# Mutating a helical minibinder against Aec76

Target, Aec76: MKTLPDTHVREASSCPSPVTIWQTLLSRLLGQHYGLTLNDTPFADERVIEQHIEAGISLCDAVNFLVEKYALVRTDQPGFSTCPRSQLINSIDILRARRATGLMTRDNYRTVNNITLGKHPEKR

Starting binder, 85 residues: SLSKKEEIINSLYYYIERLLLLINDSIEKGYKKKSDFKEKEIELFYKYRKGFEEIDDDDEEVLETLKKFKISFKKRIEIIDKYLN

Co-folded model of the target and the binder:
């Protein structure tokens, strides 16, 4: 394992592991938009998260799969539309979650962007 | 470490993401005129717009990508710019 540059998780501002990135963002997205916790979903299990990352599934698709499967309803938007697609999250929601959790810095952009878009993580 | 091309693309996305957030937050809040904006929001809009517009490179593939992003964002940037002027 290469420890330089200092991209490994050490401090709040350092780049967390792929699983930690998913846990952090999923917790924010589920809580903010659906009033759920990570433990209310299969993503409570780190192995499920690892499987999604390895399969190249984007974070947005992972959440939207839950939305469609369980008919989740957003708690944070005006209720003018009842279309199932209007209950979905989009790339702006991902950006807002990244901003809220400190995952929008130049130091972590490449790793966070790759993990959230379902690309293989660059590590080590 | 990142290659120079990757660093330019990362800088592009850095400004685009921040502009997207400012624009979408403004639309969701119903902002339609300059007085709706906080001074810091106006400052950040011009900062990120300037950074986005000043990104340049001599690699033809990078330049073509930059042109596509600048064209794609033109309408969104103009909406906010109109409200501020």
């Amino acid at each position: 394992m290469k420890t330089l540059p200092d991209t490994h998780v050490r401090e709040a501002s350092s780049c967390p592991s792929p699983v930690t990135i998913w846990q952090t963002l999923l917790s924010r997205l589920l809580g903010q938009h659906y009033g759920l916790t990570l433990n209310d979903t299969p993503f409570a299990d780190e192995r499920v998260i690892e499987q999604h990352i390895e399969a190249g599934i984007s974070l947005c698709d992972a959440v939207n799969f839950l939305v469609e499967k369980y008919a989740l309803v957003r708690t944070d938007q005006p209720g003018f539309s009842t279309c199932p697609r209007s209950q979905l999250i989009n790339s702006i929601d991902i950006l807002r979650a990244r901003r809220a959790t400190g995952l929008m810095t130049r130091d972590n952009y490449r790793t966070v962007n790759n993990i959230t878009l379902g690309k293989h993580p660059e590590k080590r | 470490s990142l290659s120079k091309k990757e660093e330019i693309i990362n800088s592009l996305y850095y400004y685009i993401e921040r502009l997207l957030l400012l624009i979408n937050d403004s639309i969701e809040k119903g902002y339609k005129k300059k007085s709706d904006f906080k001074e810091k929001e106006i400052e950040l809009f011009y900062k990120y717009r300037k950074g986005f517009e000043e990104i340049d490179d001599d690699d033809e593939e990078v330049l073509e990508t930059l042109k596509k992003f600048k064209i794609s964002f033109k309408k969104r940037i103009e909406i906010i710019d109109k409200y501020l002027n």

The binder's first helix lies along a mostly helical, arginine-rich surface of Aec76. Binder Leu20 and Leu21 cover a nonpolar patch formed by target Ile92, Leu95 and Met104, while binder Asn10, Tyr13 and Glu17 gather around target Tyr109. Salt bridges link binder Glu6 to target Arg110, binder Glu17 to target Arg98, binder Asp25 to target Arg96 and Arg99, and binder Glu28 to target Arg96.

Structures and outcomes alike are computed, with each effect judged from a predicted interface and nothing measured in the lab. Each variant is made from, and compared with, the template: the best binder design so far.

## Ser11→Ile and Lys34→Ala

Binder Ser11 hydrogen-bonds to target Arg106, while Lys34, in a binder loop, has no lasting contact. The variant ranks lower than the starting template, and the model cannot place it with confidence. Losing the serine hydroxyl is a plausible cause, but the loop mutation may also contribute.

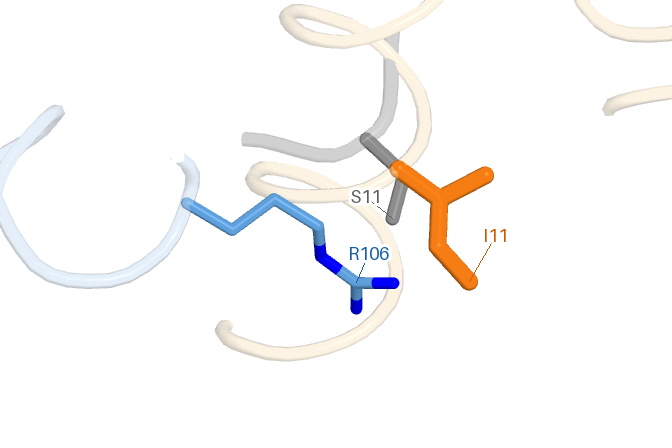
Ser11→Ile beside target Arg106, with the old side chain in gray, the new one in orange and the target in blue. Throughout, dashed lines are the polar contacts of just the one model drawn; the description keeps to bonds found in a majority of the models.

## Ser11→Glu and Tyr15→Gln

Binder Ser11 bonds to target Arg106, which binder Tyr15 only grazes. The ranking is essentially unchanged, and the template stays. Glu11 forms a salt bridge with target Arg106, Gln15 makes no steady contact, and binder Asn10 gains a backbone hydrogen bond with target Tyr109. Losses may offset these gains: binder Glu6 gives up its salt bridge to target Arg110, and binder Arg18 leaves target Met104.

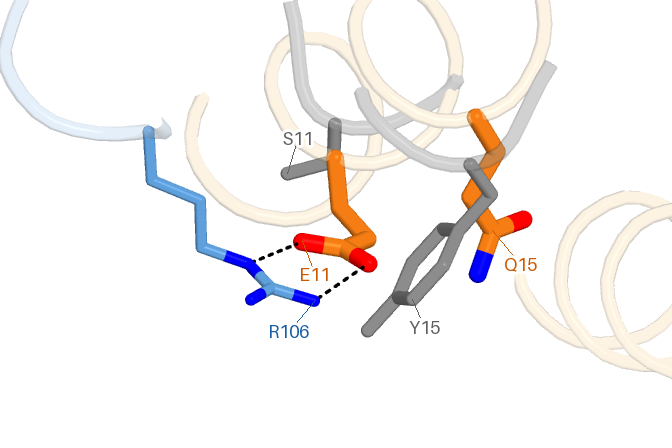
Ser11→Glu and Tyr15→Gln, with target Arg106.

## Tyr14→Ile

Binder Tyr14, midway along the first helix, rests against target Arg106. With isoleucine there, the modelled interface deteriorates. No reliable pose emerges, so the explanation is tentative: a flat aromatic ring can lie along an arginine in a way that a short, branched side chain cannot.

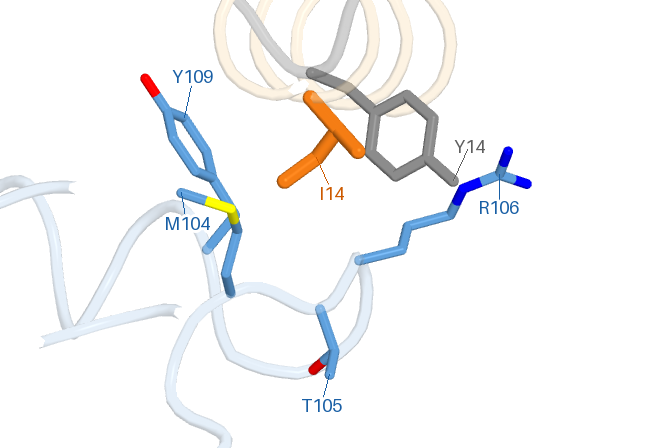
Tyr14→Ile among target Met104, Thr105, Arg106 and Tyr109.

## Tyr13→Arg and Arg18→Gly

Binder Tyr13 leans on target Tyr109, and binder Arg18 touches target Met104 and hydrogen-bonds to its backbone. This variant ranks far worse. Its placement is uncertain, and either mutation could be responsible. Arg13 brings positive charge toward an already positive surface, while Gly18 removes an interacting side chain and may loosen the helix.

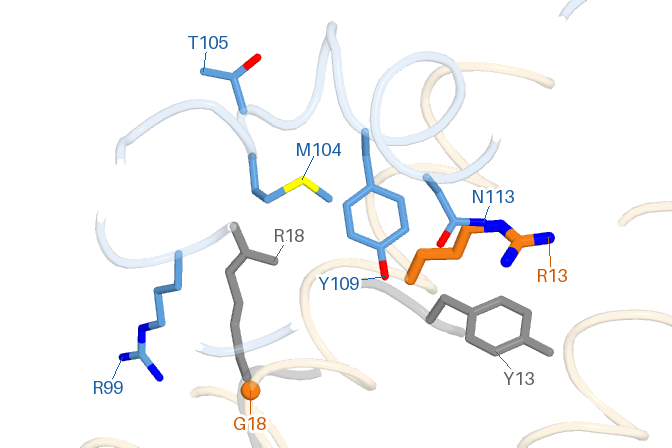
Tyr13→Arg and Arg18→Gly, with target Arg99, Met104, Thr105, Tyr109 and Asn113.

## Asn10→Ser

Binder Asn10 sits against target Tyr109. By the model, the serine variant is less likely to bind. It has no dependable pose, so contacts cannot show why the smaller polar side chain fares poorly in this sequence.

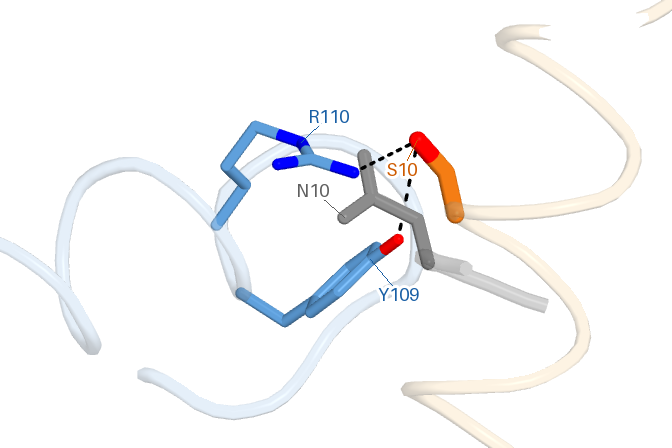
Asn10→Ser near target Tyr109 and Arg110.

## Asn10→Ser and Arg18→Gln

The same mutation beside target Tyr109 is now paired with one at binder Arg18, which contacts target Met104 and its backbone. The pair ranks far higher and becomes the template.

Ser10 lies against target Arg110, and Gln18 keeps both the packing and the backbone hydrogen bond with target Met104. Some contacts disappear: the salt bridge from binder Glu17 to target Arg98, and the packing of binder Leu20 and Leu21 against target Leu95 and Met104, respectively. Since Ser10 alone ranks lower, the gain appears to depend on Gln18, either by itself or together with the serine. Glutamine probably does the arginine's job without bringing positive charge to this basic surface.

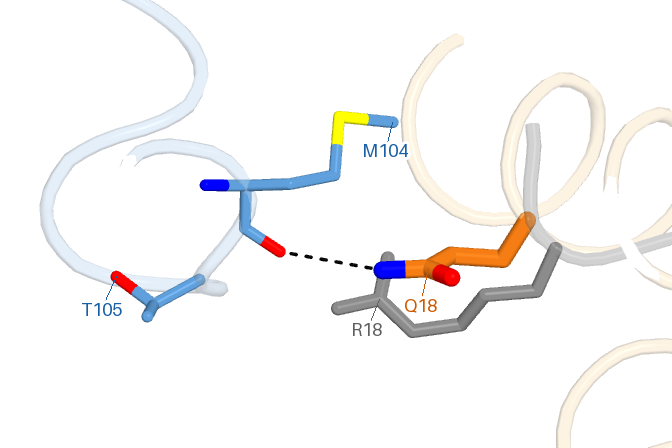
Arg18→Gln beside target Met104 and Thr105.

## Tyr14→Ile with Ser10 and Gln18

In the new template, binder Tyr14 touches target Thr105, Arg106 and Tyr109. The modelled interface deteriorates sharply with the mutation. Ile14 reaches target Met104 and Thr105 instead, and binder Glu6 and Ser10 both let go of target Arg110. New contacts from binder Ser10 to target Tyr109, and from binder Glu17 to target Arg98 and Met104, do not compensate. Isoleucine ranks lower in both backgrounds, suggesting that the ring helps seat this part of the helix.

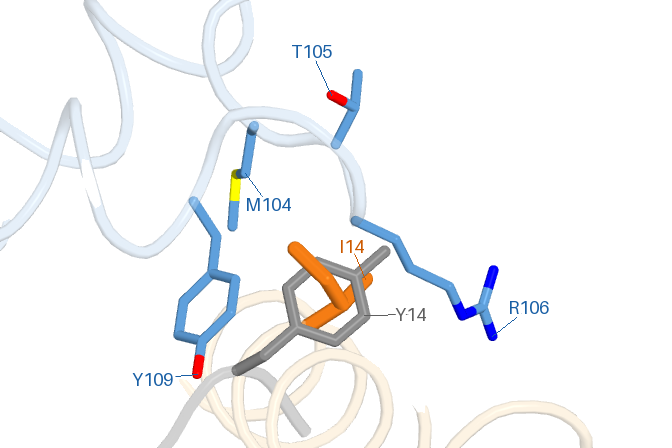
Tyr14→Ile, with target Met104, Thr105, Arg106 and Tyr109 drawn.

## Leu21→Trp

Binder Leu21 nestles among target Leu95, Arg96 and Arg99. The tryptophan variant ranks far lower. The binder adopts a different pose, with Trp21 against target Met104, Thr105, Arg106 and Tyr109. The indole ring is probably too large for the space that leucine fills.

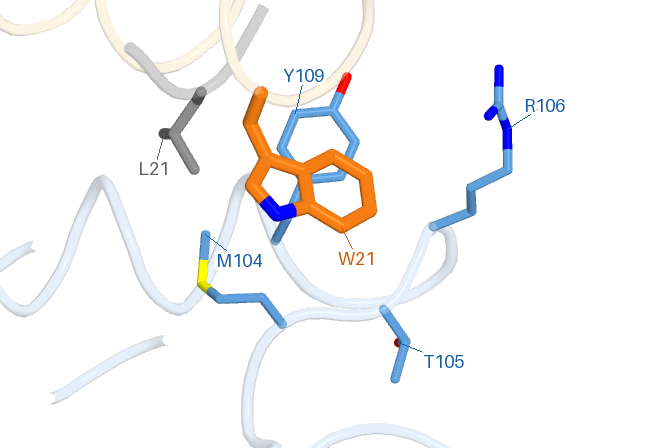
Leu21→Trp near target Met104, Thr105, Arg106 and Tyr109, with the old binder laid onto the new pose.

## Tyr13→Met

The ring of binder Tyr13 contacts target Tyr109. With methionine, the modelled interface improves, and this variant is the new template. Met13 still touches target Tyr109, binder Leu21 regains target Met104, and binder Glu6 keeps its salt bridge to target Arg110 but no longer packs against it. A flexible nonpolar side chain may fit the target's ring more easily and let the helix settle.

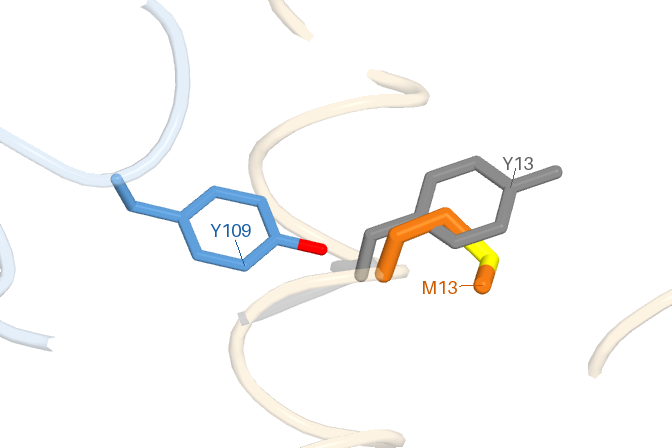
Tyr13→Met against target Tyr109.

## Glu28→Gln

Late in the first helix, binder Glu28 touches target Phe80 and forms a salt bridge with target Arg96. The variant ranks about level with the template and is not carried forward. Gln28 loses the Phe80 contact but hydrogen-bonds to target Arg96, which suggests that a neutral polar partner is enough here.

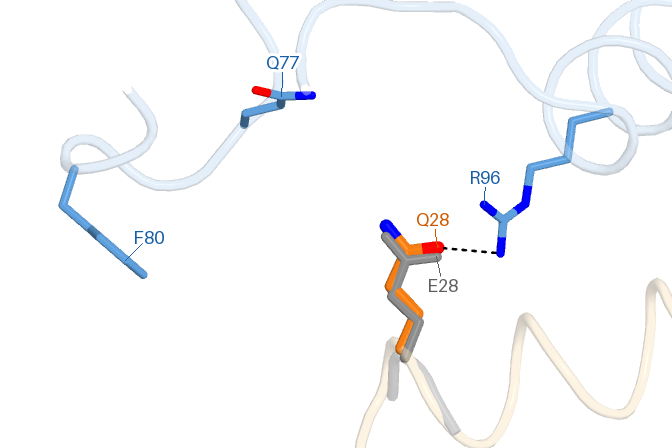
Glu28→Gln, with target Gln77, Phe80 and Arg96.

## Asp25→His

Binder Asp25 makes salt bridges to target Arg96 and Arg99. Histidine leaves the design far less likely to bind, by the model, and no trustworthy pose is found. A bulkier, mostly neutral ring presumably cannot replace a carboxylate shared between arginines.

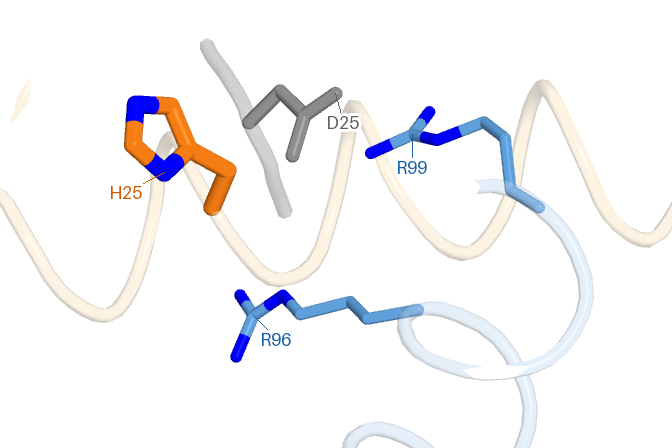
Asp25→His beside target Arg96 and Arg99.

## Glu7→Lys and Asp25→Ile

Binder Glu7 pairs with target Arg110, and binder Asp25 with target Arg96 and Arg99. Together the mutations rank far worse, leaving the binder's position unresolved. Lys7 could repel the arginine that glutamate attracts, and Ile25 cannot form salt bridges, but this variant does not separate the effects.

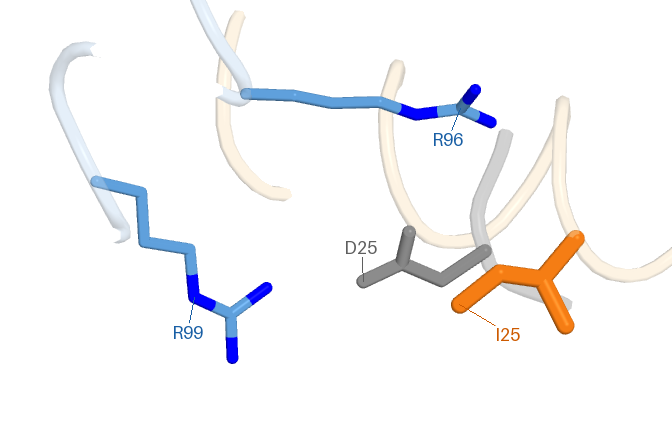
Asp25→Ile, with target Arg96 and Arg99.

## Ser11→Phe and Glu28→Lys

Binder Ser11 hydrogen-bonds to target Arg106, while binder Glu28 meets target Phe80 and Arg96. The modelled interface deteriorates greatly. Phe11 lies against target Arg106 without the hydrogen bond, and Lys28 puts a positive charge close to target Arg96. Both charge repulsion and the lost polar contact are reasonable explanations, and neither is isolated.

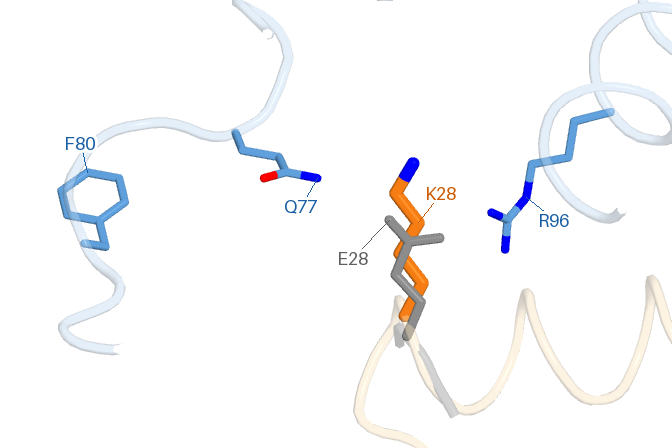
Glu28→Lys near target Gln77, Phe80 and Arg96.

## Leu21→Trp with Met13

Binder Leu21 now contacts target Met104 as well as Leu95, Arg96 and Arg99. Tryptophan again ranks far lower, this time without a well-defined pose. The repeated result supports the idea that this pocket has little spare room.

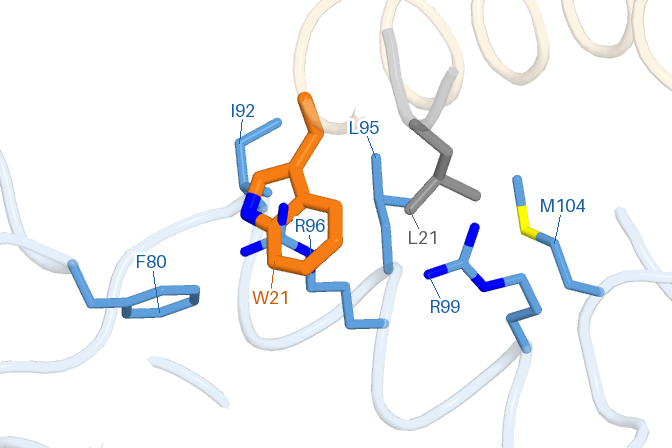
Leu21→Trp laid onto the earlier design's pose, with target Phe80, Ile92, Leu95, Arg96, Arg99 and Met104.

## Asp25→Ile

Binder Asp25, the partner of target Arg96 and Arg99, is mutated with binder Glu7 left in place. The variant ranks far worse and cannot be docked with confidence. Ile25 is therefore enough for a large drop without Lys7. As with histidine, the likely cause is the missing negative charge.

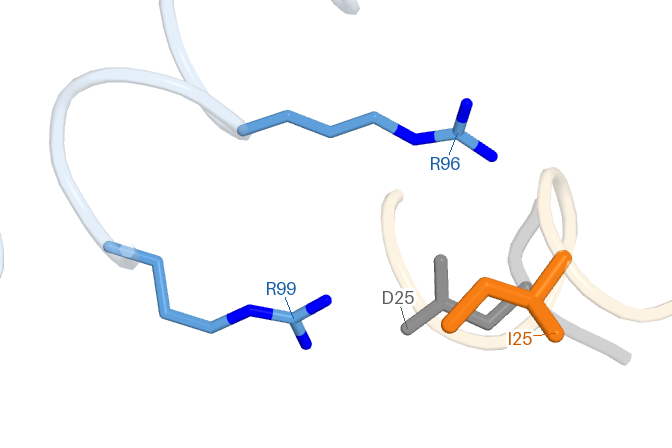
Asp25→Ile next to target Arg96 and Arg99.

## Lys50→Asn and Lys67→Glu

Lys50 and Lys67 sit in the binder's second and third helices, and neither has a persistent target contact. By the model, the variant is far less likely to bind. The new residues make no steady contact either, so the interface contacts do not explain the result.

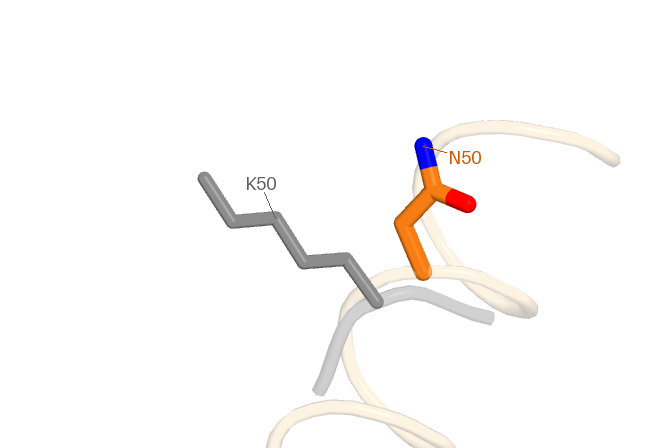
Lys50→Asn, with no target residue close enough to be drawn.

## Glu28→Asp and Phe69→His

Binder Glu28 touches target Phe80 and pairs with target Arg96, whereas Phe69, in the binder's third helix, has no regular target partner. The variant ranks higher and takes over as the template. Asp28 keeps the salt bridge but loses the Phe80 contact, and His69 does not engage the target. The shorter acid may suit the spacing, or His69 may act through the binder's fold; the contacts do not settle which mutation helps.

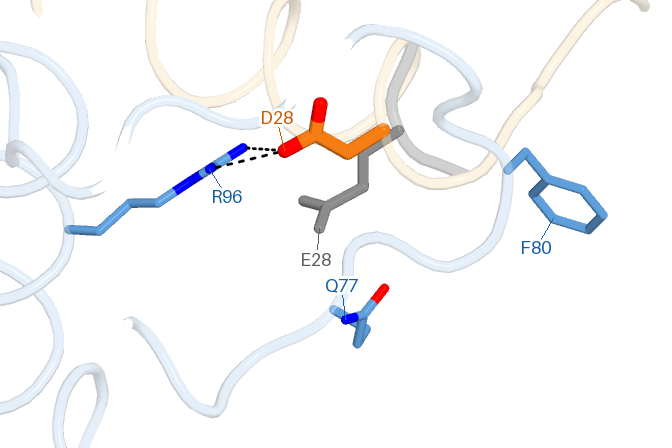
Glu28→Asp, with target Gln77, Phe80 and Arg96.

## Leu21→Tyr

Binder Leu21 occupies the space bounded by target Leu95, Arg96, Arg99 and Met104. With tyrosine the design ranks far lower, and the model finds no convincing placement. Like tryptophan, this large, rigid aromatic side chain probably fits poorly where leucine sits.

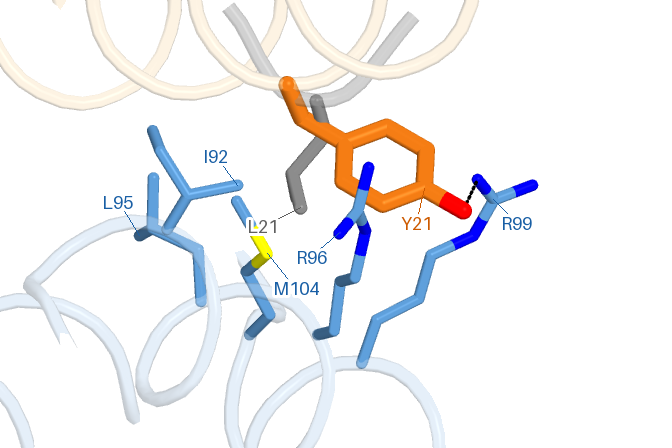
Leu21→Tyr among target Ile92, Leu95, Arg96, Arg99 and Met104.

## The final design

The best design is the template that follows Glu28→Asp and Phe69→His, and it also carries Asn10→Ser, Tyr13→Met and Arg18→Gln. It ranks far higher than the starting binder, and its predicted interface is confident.

Final binder: SLSKKEEIISSLMYYIEQLLLLINDSIDKGYKKKSDFKEKEIELFYKYRKGFEEIDDDDEEVLETLKKHKISFKKRIEIIDKYLN

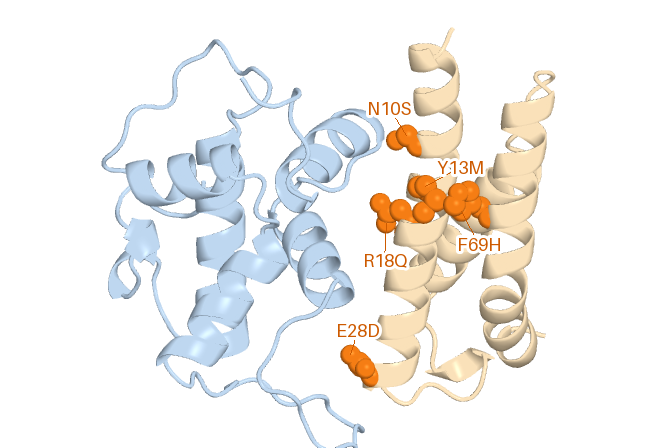
The whole final complex, with the target in pale blue, the binder in pale orange and the side chains that differ from the start as orange spheres.

## What Aec76 wants from a binder

The predictions favor a helix with a fitted nonpolar center and acidic or neutral polar groups facing the target's arginines. At binder position 21 they favor leucine, tucked among target Leu95, Arg96, Arg99 and Met104. At position 25 they favor aspartate, bridging target Arg96 and Arg99. Tyrosine is preferred at position 14, across target Thr105, Arg106 and Tyr109, and methionine at position 13, against target Tyr109.

Around that center, binder Gln18 supplies an uncharged hydrogen bond to the backbone of target Met104 and is favored in combination with binder Ser10. Position 11 appears to suit a polar partner for target Arg106. Position 28 accepts an acid or glutamine opposite target Arg96. In the final model, binder Glu6 and Glu7 also pair with target Arg110, binder Glu17 meets target Leu95 and Tyr109, and binder Asn24 meets target Ile92 and Arg96, though none of these is tested alone.

The predictions argue against large aromatics at position 21, isoleucine at 14 and loss of the acid at 25. Positive charge on the binding face also looks unfavorable, although that evidence comes from paired mutations. Positions away from the target call for care too, since mutations there can greatly lower the predicted chance of binding.